# Tuning a nanobody against ribonuclease P subunit p14

The target is an insect (Endopterygota) p14, a protein subunit of the tRNA-processing enzyme ribonuclease P.

Target sequence: MRYLDVSLELPNDSNREISAVFLKKHVMQAVKKLFGAVGAKSQVDILKYNVSDRRFVLRCQSDSYVRLRAALTLASDYEGEPCVYTVHKASANLLSLAADSRTFVH

Starting nanobody: EVQLVESGGGLVQPGRSLTLSCAASGFTFNFNLMGWYRQAPGKQRELVAAIILGELYFADSVKGRFTISRDNAKNSIYLQMNSLRPEDTALYYCAAITKRRGRTYSYWGQGTQVTVSS

Structure prediction before any mutation:
């Protein structure tokens, strides 16, 4: 499993509330745009969603991590408005999101 | 403007190898994704292999058979395709994708044909 600490910014609509259902839909559509229908079959869960800050944890299978990270980085539009996803931290487990340890490899 | 030029496609027998190359020219970019898509007739285009945010990605159908490498000095990437199968037959496109000032830009080559047949 992989966990991502993520925020979504809407520069032109900073107070907009987005439900977890619509947020998940947008994330999965971003994956499909880059990778096609196979990428859209991935299981992604939204955890610990703070609606007012649009801050959340995404959980995915390890083999979906690269696709999910790419989709978040390259997404630029939410329903016709500019958007920015920021991945603050990524980890193999939820506790490591609060720690300095990381799982990326060079 | 950014241009991508592919080369190295051809007709090969099953089990053989090919190397595709892609040279990027124009502005120097820090691409977020640079890699290879393929499209067989009647099929949707799929991402085969790429360097995404500094990490390697391979489609499940090519894991263990394909490798990708980058030459930053030449602004180029290479796809080494080993143990080729008839189902690898497709038009292969080099692609580069970047996000700049909140906008996503995609650059595509014209494609190079790979045919794996007896």
């Amino acid at each position: 499993m992989r966990y991502l600490d993520v925020s979504l910014e809407l520069p032109n609509d900073s107070n907009r509330e987005i439900s977890a259902v619509f947020l998940k839909k947008h994330v999965m559509q971003a994956v499909k745009k880059l990778f096609g229908a196979v990428g859209a079959k991935s299981q992604v869960d939204i955890l610990k969603y703070n609606v007012s800050d649009r801050r959340f944890v995404l959980r995915c299978q390890s083999d979906s991590y690269v696709r999910l990270r790419a989709a978040l980085t390259l997404a630029s539009d939410y329903e016709g408005e500019p958007c920015v996803y920021t991945v603050h931290k990524a980890s193999a487990n939820l506790l490591s999101l609060a720690a300095d340890s990381r799982t990326f490899v060079h | 403007e950014v241009q991508l030029v592919e080369s190295g496609g051809g007709l090969v027998q099953p089990g053989r190898s090919l190397t595709l190359s892609c040279a990027a020219s124009g502005f120097t970019f820090n691409f977020n994704l640079m890699g290879w898509y393929r499209q067989a007739p009647g099929k949707q285009r799929e991402l085969v292999a790429a360097i995404i945010l500094g990490e390697l990605y391979f489609a499940d159908s090519v894991k263990g058979r394909f490798t990708i490498s980058r030459d930053n000095a030449k602004n180029s990437i290479y796809l080494q395709m080993n143990s080729l199968r008839p189902e690898d037959t497709a038009l292969y496109y080099c692609a580069a994708i970047t996000k700049r000032r909140g906008r996503t830009y995609s650059y595509w080559g014209q494609g190079t044909q790979v045919t794996v047949s007896s």

Numbering runs sequentially along each chain, without an antibody scheme. The target's site is largely helical, with hydrophobic Leu34, Phe35, Val66, Ala70 and Leu74 alongside Arg67, Arg69 and Thr73, and it continues into a loop at Ala75 and Ser76. The nanobody meets it with its three binding loops (CDR1, CDR2 and CDR3) and framework residues Tyr37 and Leu47.

All structures and binding changes here are computed, not measured. Each trial makes one or more swaps in the template, the best design so far.

## 1. K99Y

The binder's Lys99, in CDR3, hydrogen-bonds to the backbone of target Thr73 and Ala75 and rests against Leu74 and Ser76. With tyrosine here, predicted binding is greatly reduced. No reliable complex emerges, perhaps because a rigid ring cannot follow lysine's path to the backbone.

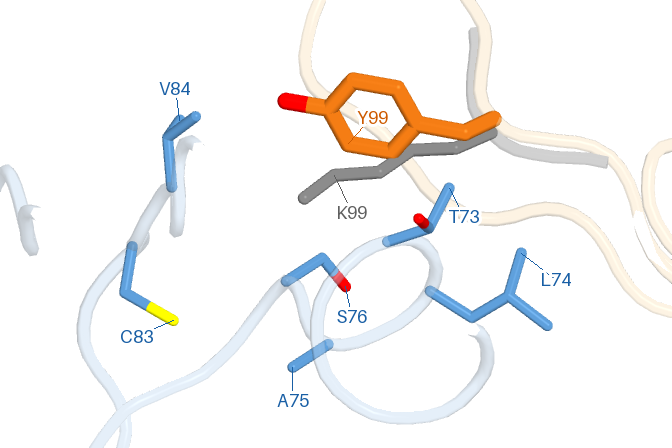
K99Y near target Thr73 to Ser76, with the old side chain gray, the new one orange and target residues blue. Only one of the repeated predictions is pictured each time, with dashes for its possible hydrogen bonds; a bond that most other predictions lack is treated as absent in the text.

## 2. I52W

Ile52 in CDR2 sits against target Phe35, Val66 and Ala70. The tryptophan variant comes out far behind in the prediction, with no convincing placement on the target. This hydrophobic patch probably lacks room for an indole ring.

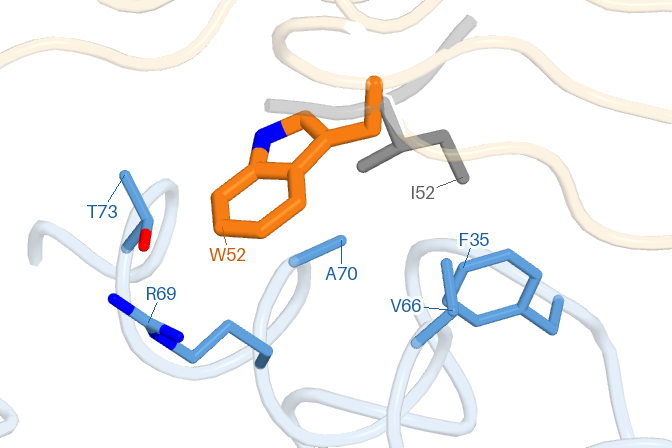
I52W beside target Phe35, Val66 and Ala70.

## 3. L53E

Next along CDR2, Leu53 lies against target Arg69 and Thr73. Swapping it for glutamate leaves predicted binding essentially unchanged, and the template keeps leucine. Glu53 only grazes Thr73 and forms no salt bridge with Arg69: nearby opposite charges do not necessarily pair.

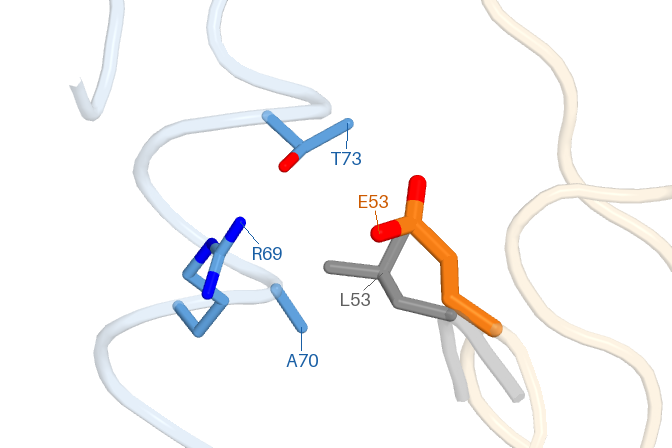
L53E with target Arg69, Ala70 and Thr73.

## 4. L56M/I97V

Leu56 in CDR2 just brushes target Val66, while Ile97 in CDR3 contacts target Leu74. The pair comes out about level in the prediction and is not kept.

Met56 has no consistent partner, Val97 still meets Leu74, and binder Thr104 gains a backbone hydrogen bond to target Ser76. These conservative swaps seem to preserve the main packing.

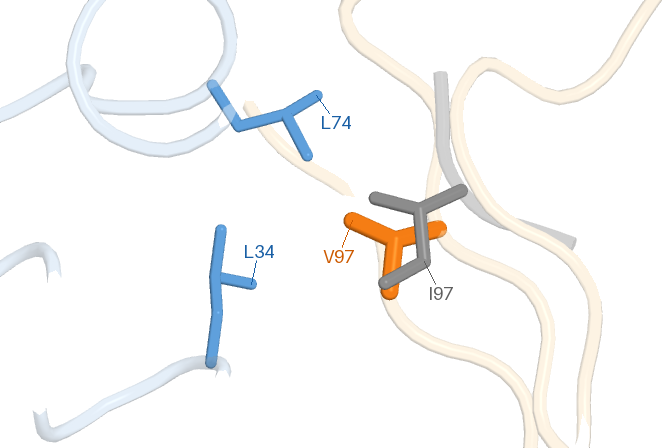
I97V beside target Leu34 and Leu74.

## 5. I97Y

This swap replaces binder Ile97, which leans on target Leu74, with an aromatic residue. Predicted binding is improved, and Tyr97 enters the template.

The ring keeps Leu74 and also reaches target Leu34. Elsewhere, binder Thr104 gains packing against Leu74, while binder Leu53 loses it at target Thr73. Bridging the two leucines likely buries more hydrophobic surface than isoleucine or valine can.

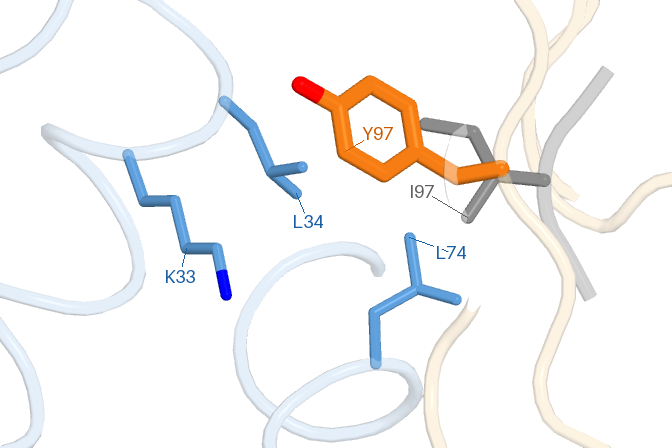
I97Y with target Lys33, Leu34 and Leu74.

## 6. K99S

Serine takes the place of binder Lys99, which bonds to the backbone of target Thr73 and Ala75. The variant is expected to be a weaker binder. Ser99 makes only glancing contact with Thr73 and Leu74, apparently too short to supply lysine's hydrogen bonds.

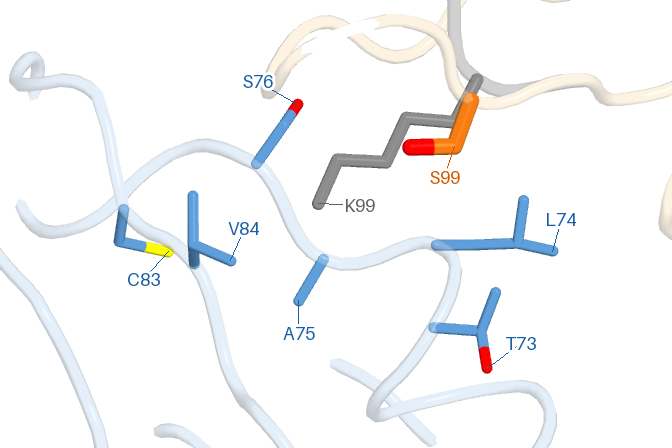
K99S near target Thr73 to Ser76.

## 7. I52W

The tryptophan swap recurs, now with Tyr97 in the template and binder Ile52 touching target Phe35 and Val66. Predicted binding is again sharply reduced, and no dependable complex forms. The same result in both backgrounds suggests a local limit on size.

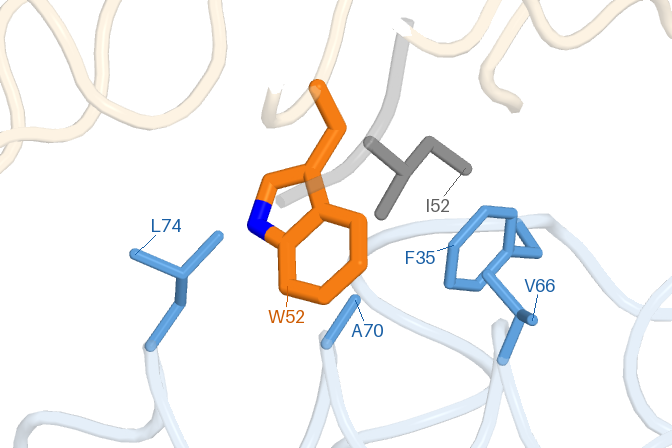
I52W among target Phe35, Val66, Ala70 and Leu74.

## 8. L33R/L53F

Leu33 in CDR1 lightly touches target Phe35 and Leu74, and binder Leu53 rests on target Arg69. Together the swaps are expected to hurt badly, leaving the nanobody's position uncertain. A charge beside hydrophobic residues is a plausible cause, but its effect cannot be separated from that of the new ring.

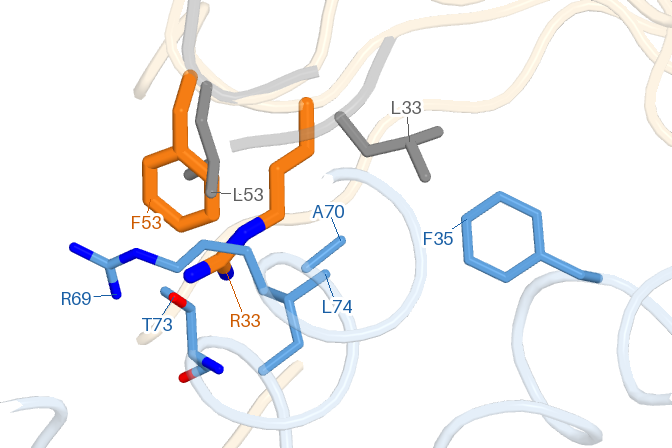
L33R/L53F laid onto the earlier design's pose, near target Phe35, Arg69 and Leu74.

## 9. L33W

Binder Leu33, at the edge of target Phe35 and Leu74, now changes alone. The tryptophan variant is expected to be a much weaker binder and finds no clear docking arrangement. Light contact need not mean spare room, and the ring may crowd either protein.

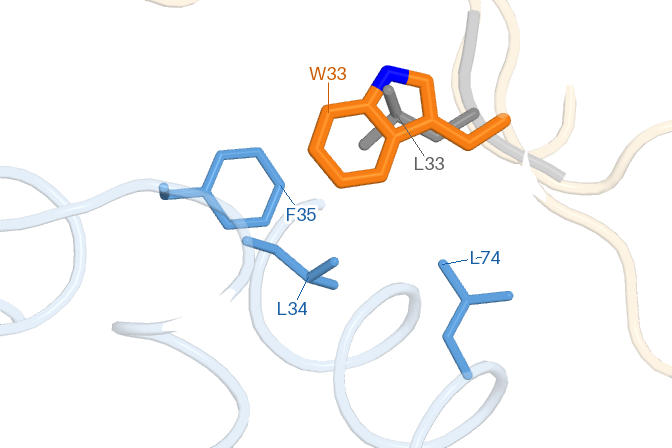
L33W beside target Leu34, Phe35 and Leu74.

## 10. Y57R/G102T

Tyr57 in CDR2 lies against target Phe35 and Arg67, while Gly102 in CDR3 skims target Ser76. Predicted binding is about unchanged, so the template stands.

Arg57 contacts target Val66 but brings its positive charge near Arg67, and Thr102 only brushes target Ser76, Pro82 and Val84. Binder Leu33 and Leu53 gain packing on target Phe35 and Ala70 respectively, while binder Tyr37 loses it on Leu34. Gains and losses may cancel.

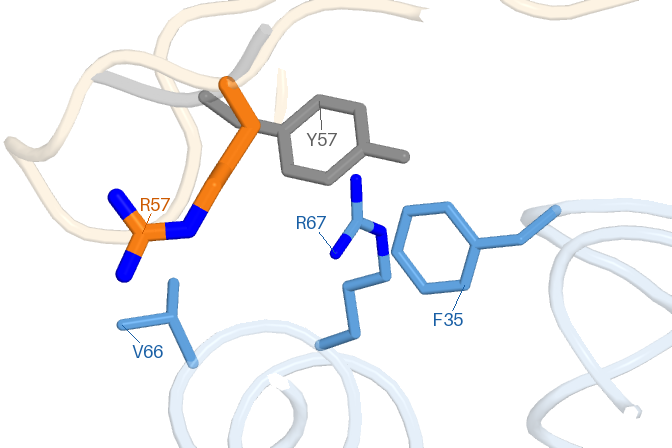
Y57R with target Phe35, Val66 and Arg67.

## 11. K99R/R101G

Both swaps fall in CDR3, where Lys99 bonds to the backbone of target Thr73 and Ala75 and Arg101 has no lasting target contact. The variant comes out ahead in the prediction, and both swaps are carried forward.

Arg99 bonds to the backbone of target Ala75 and Cys83 and lies against Ser76 and Val84. Gly101 stays clear of the target, and binder Leu53 regains target Thr73. Arginine's longer reach and forked set of hydrogen-bond donors plausibly suit these backbone carbonyls, though neither swap is tested alone.

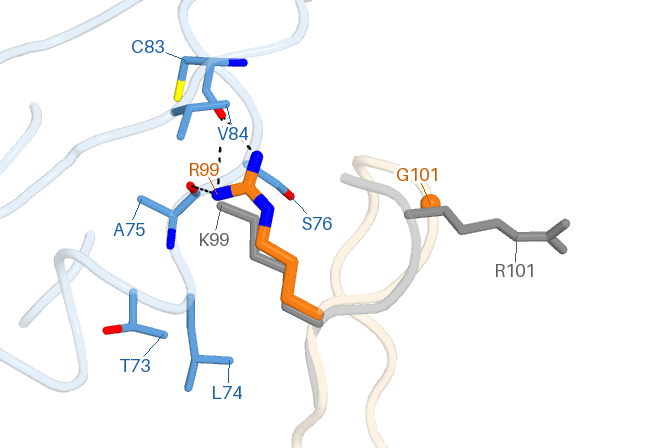
K99R/R101G with target Thr73 to Ser76, Cys83 and Val84.

## 12. L53I

Binder Leu53, against target Arg69 and Thr73, becomes its isomer. Predicted binding is reduced. Ile53 keeps Thr73 but loses Arg69, suggesting that branching closer to the backbone fits this surface less well.

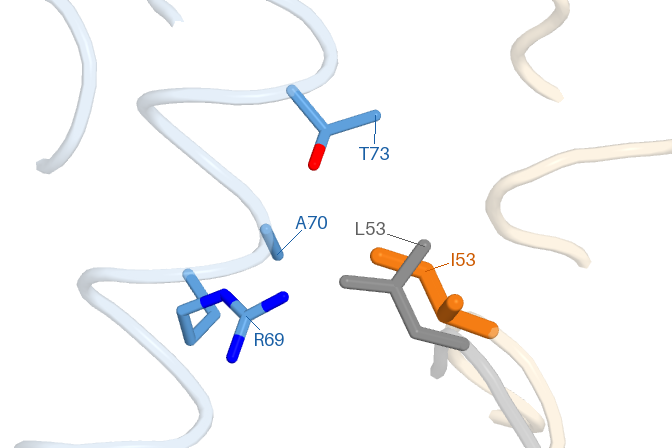
L53I near target Arg69, Ala70 and Thr73.

## 13. L53W

The same binder leucine, touching target Arg69 and Thr73, becomes tryptophan. This design comes out behind in the prediction. Trp53 retains both partners and adds target Ala70, so the contacts do not explain the loss. Touching more of the target is no guarantee of a better fit.

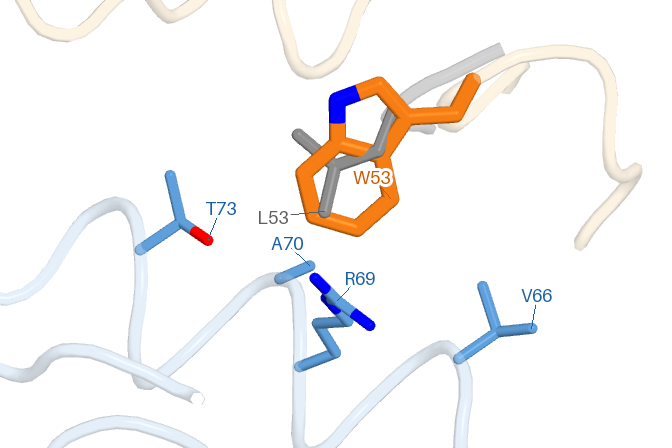
L53W beside target Val66, Arg69, Ala70 and Thr73.

## 14. L53R/T104E

Binder Leu53 contacts target Arg69 and Thr73. Thr104 in CDR3 nestles against target Leu74 and hydrogen-bonds to its backbone and to Ser76. With both positions charged, predicted binding is greatly reduced.

No trustworthy complex results. Arg53 may be repelled by Arg69, and Glu104 cannot donate a hydrogen bond as threonine's hydroxyl does, but either swap could be responsible.

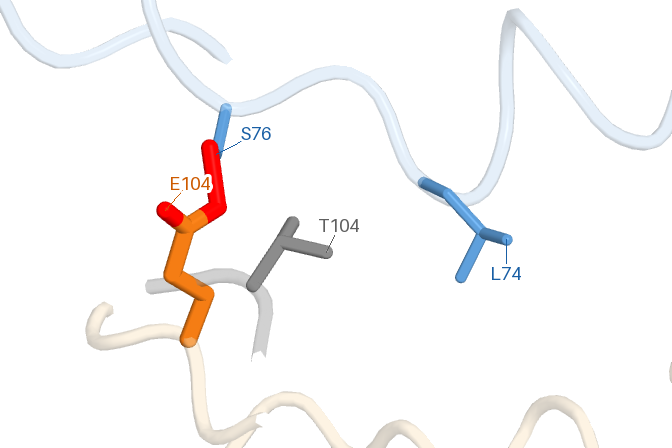
T104E with target Leu74 and Ser76.

## 15. G102Y

Gly102 in CDR3 has no side chain and only faint contact with target Ser76. Tyrosine here is expected to help, and it joins the template.

Its ring settles against target Pro11, Pro82 and Val84. Prolines and valine offer nonpolar surfaces that suit an aromatic face, so the gain likely comes from covering a patch that the smaller threonine of trial 10 hardly reaches.

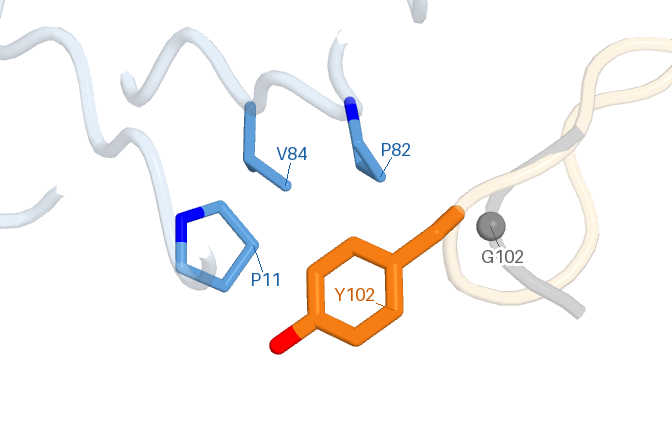
G102Y near target Pro11, Pro82 and Val84.

## 16. R99N

In the current template, binder Arg99 bonds to the backbone of target Thr73 as well as Ala75 and Cys83, and rests on Ser76. The asparagine variant is expected to be a weaker binder. Asn99 keeps only the bond to Thr73, probably because its short amide cannot span these backbone groups.

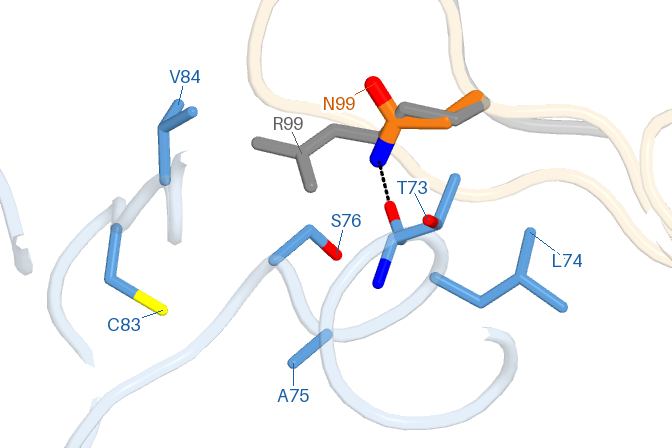
R99N with target Thr73 to Ser76, Cys83 and Val84.

## 17. Y97I/R99A

Binder Tyr97 bridges target Leu34 and Leu74, while Arg99 ties CDR3 to the target backbone. Shrinking both puts the design behind in the prediction.

Ile97 and Ala99 each contact only Leu74, and binder Tyr37 and Thr104 lose packing on Leu34 and Leu74 respectively. Binder Tyr102 picks up a hydrogen bond and packing with target Glu9, apparently too little to compensate. The loss cannot be assigned to either swap alone.

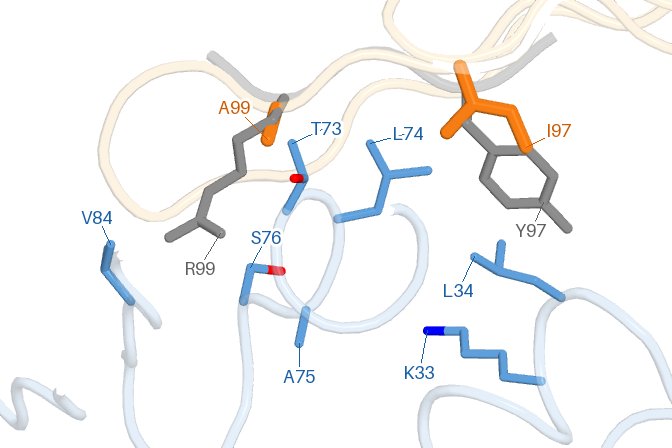
Y97I/R99A near target Leu34, Thr73 to Ser76 and Val84.

## 18. R99Q

Glutamine, polar but neutral, replaces binder Arg99, the partner of the target backbone at Thr73, Ala75 and Cys83. Predicted binding is greatly reduced.

Gln99 merely skims target Thr73, Leu74, Ala75 and Val84, and binder Tyr37 loses its packing against target Leu34. The missing hydrogen bonds are the likely cause, though they do not explain why the drop exceeds that of the alanine-containing variant.

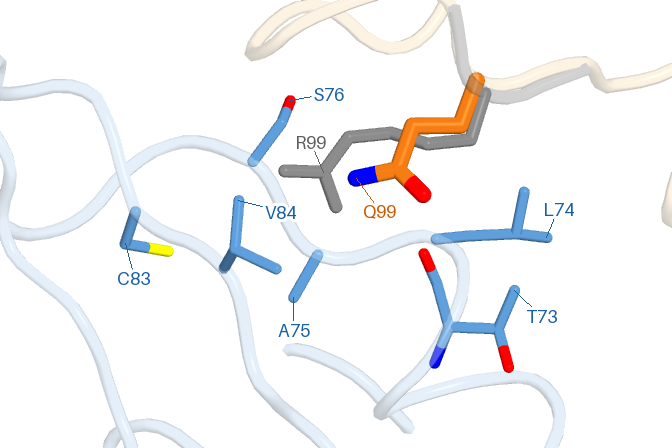
R99Q beside target Thr73 to Ser76, Cys83 and Val84.

## The final design

The best design is the template from trial 15, carrying I97Y/K99R/R101G/G102Y, all in CDR3. It is expected to be a much stronger binder than the starting nanobody, and its interface is modelled with confidence.

Final sequence: EVQLVESGGGLVQPGRSLTLSCAASGFTFNFNLMGWYRQAPGKQRELVAAIILGELYFADSVKGRFTISRDNAKNSIYLQMNSLRPEDTALYYCAAYTRRGYRTYSYWGQGTQVTVSS

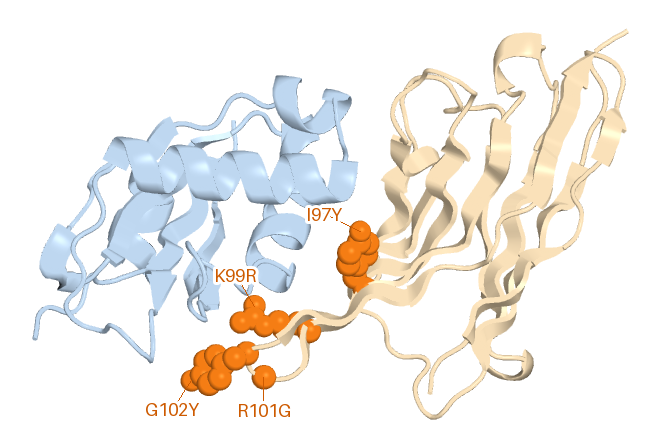
The whole final complex, with the target pale blue, the binder pale orange and side chains that differ from the start as orange spheres.

## What this target wants

The predictions favor hydrophobic coverage of the target's helices, combined with hydrogen bonds to its backbone. At binder position 99 they prefer a long, flexible, positively charged donor, with arginine reaching target Thr73, Ala75 and Cys83 in the best design. Tyrosine is favored at 97, spanning target Leu34 and Leu74, and at 102, covering target Pro11, Pro82 and Val84.

The best design also retains the binder's compact Ile52 against target Phe35, Val66 and Ala70, and its small, polar Thr104 bonded to target Leu74 and Ser76. Binder Asn32 meets Leu74, Tyr37 meets Leu34, and Leu47 and Tyr57 meet Phe35, though no single swap tests these four.

The predictions argue against tryptophan at binder positions 33, 52 and 53, and against short, neutral or aromatic residues at 99. Position 53 accepts leucine or glutamate but fares worse with isoleucine. The pairs L33R/L53F and L53R/T104E are strongly disfavored too. Added bulk appears to pay where a ring can reach uncovered nonpolar surface, as at 97 and 102.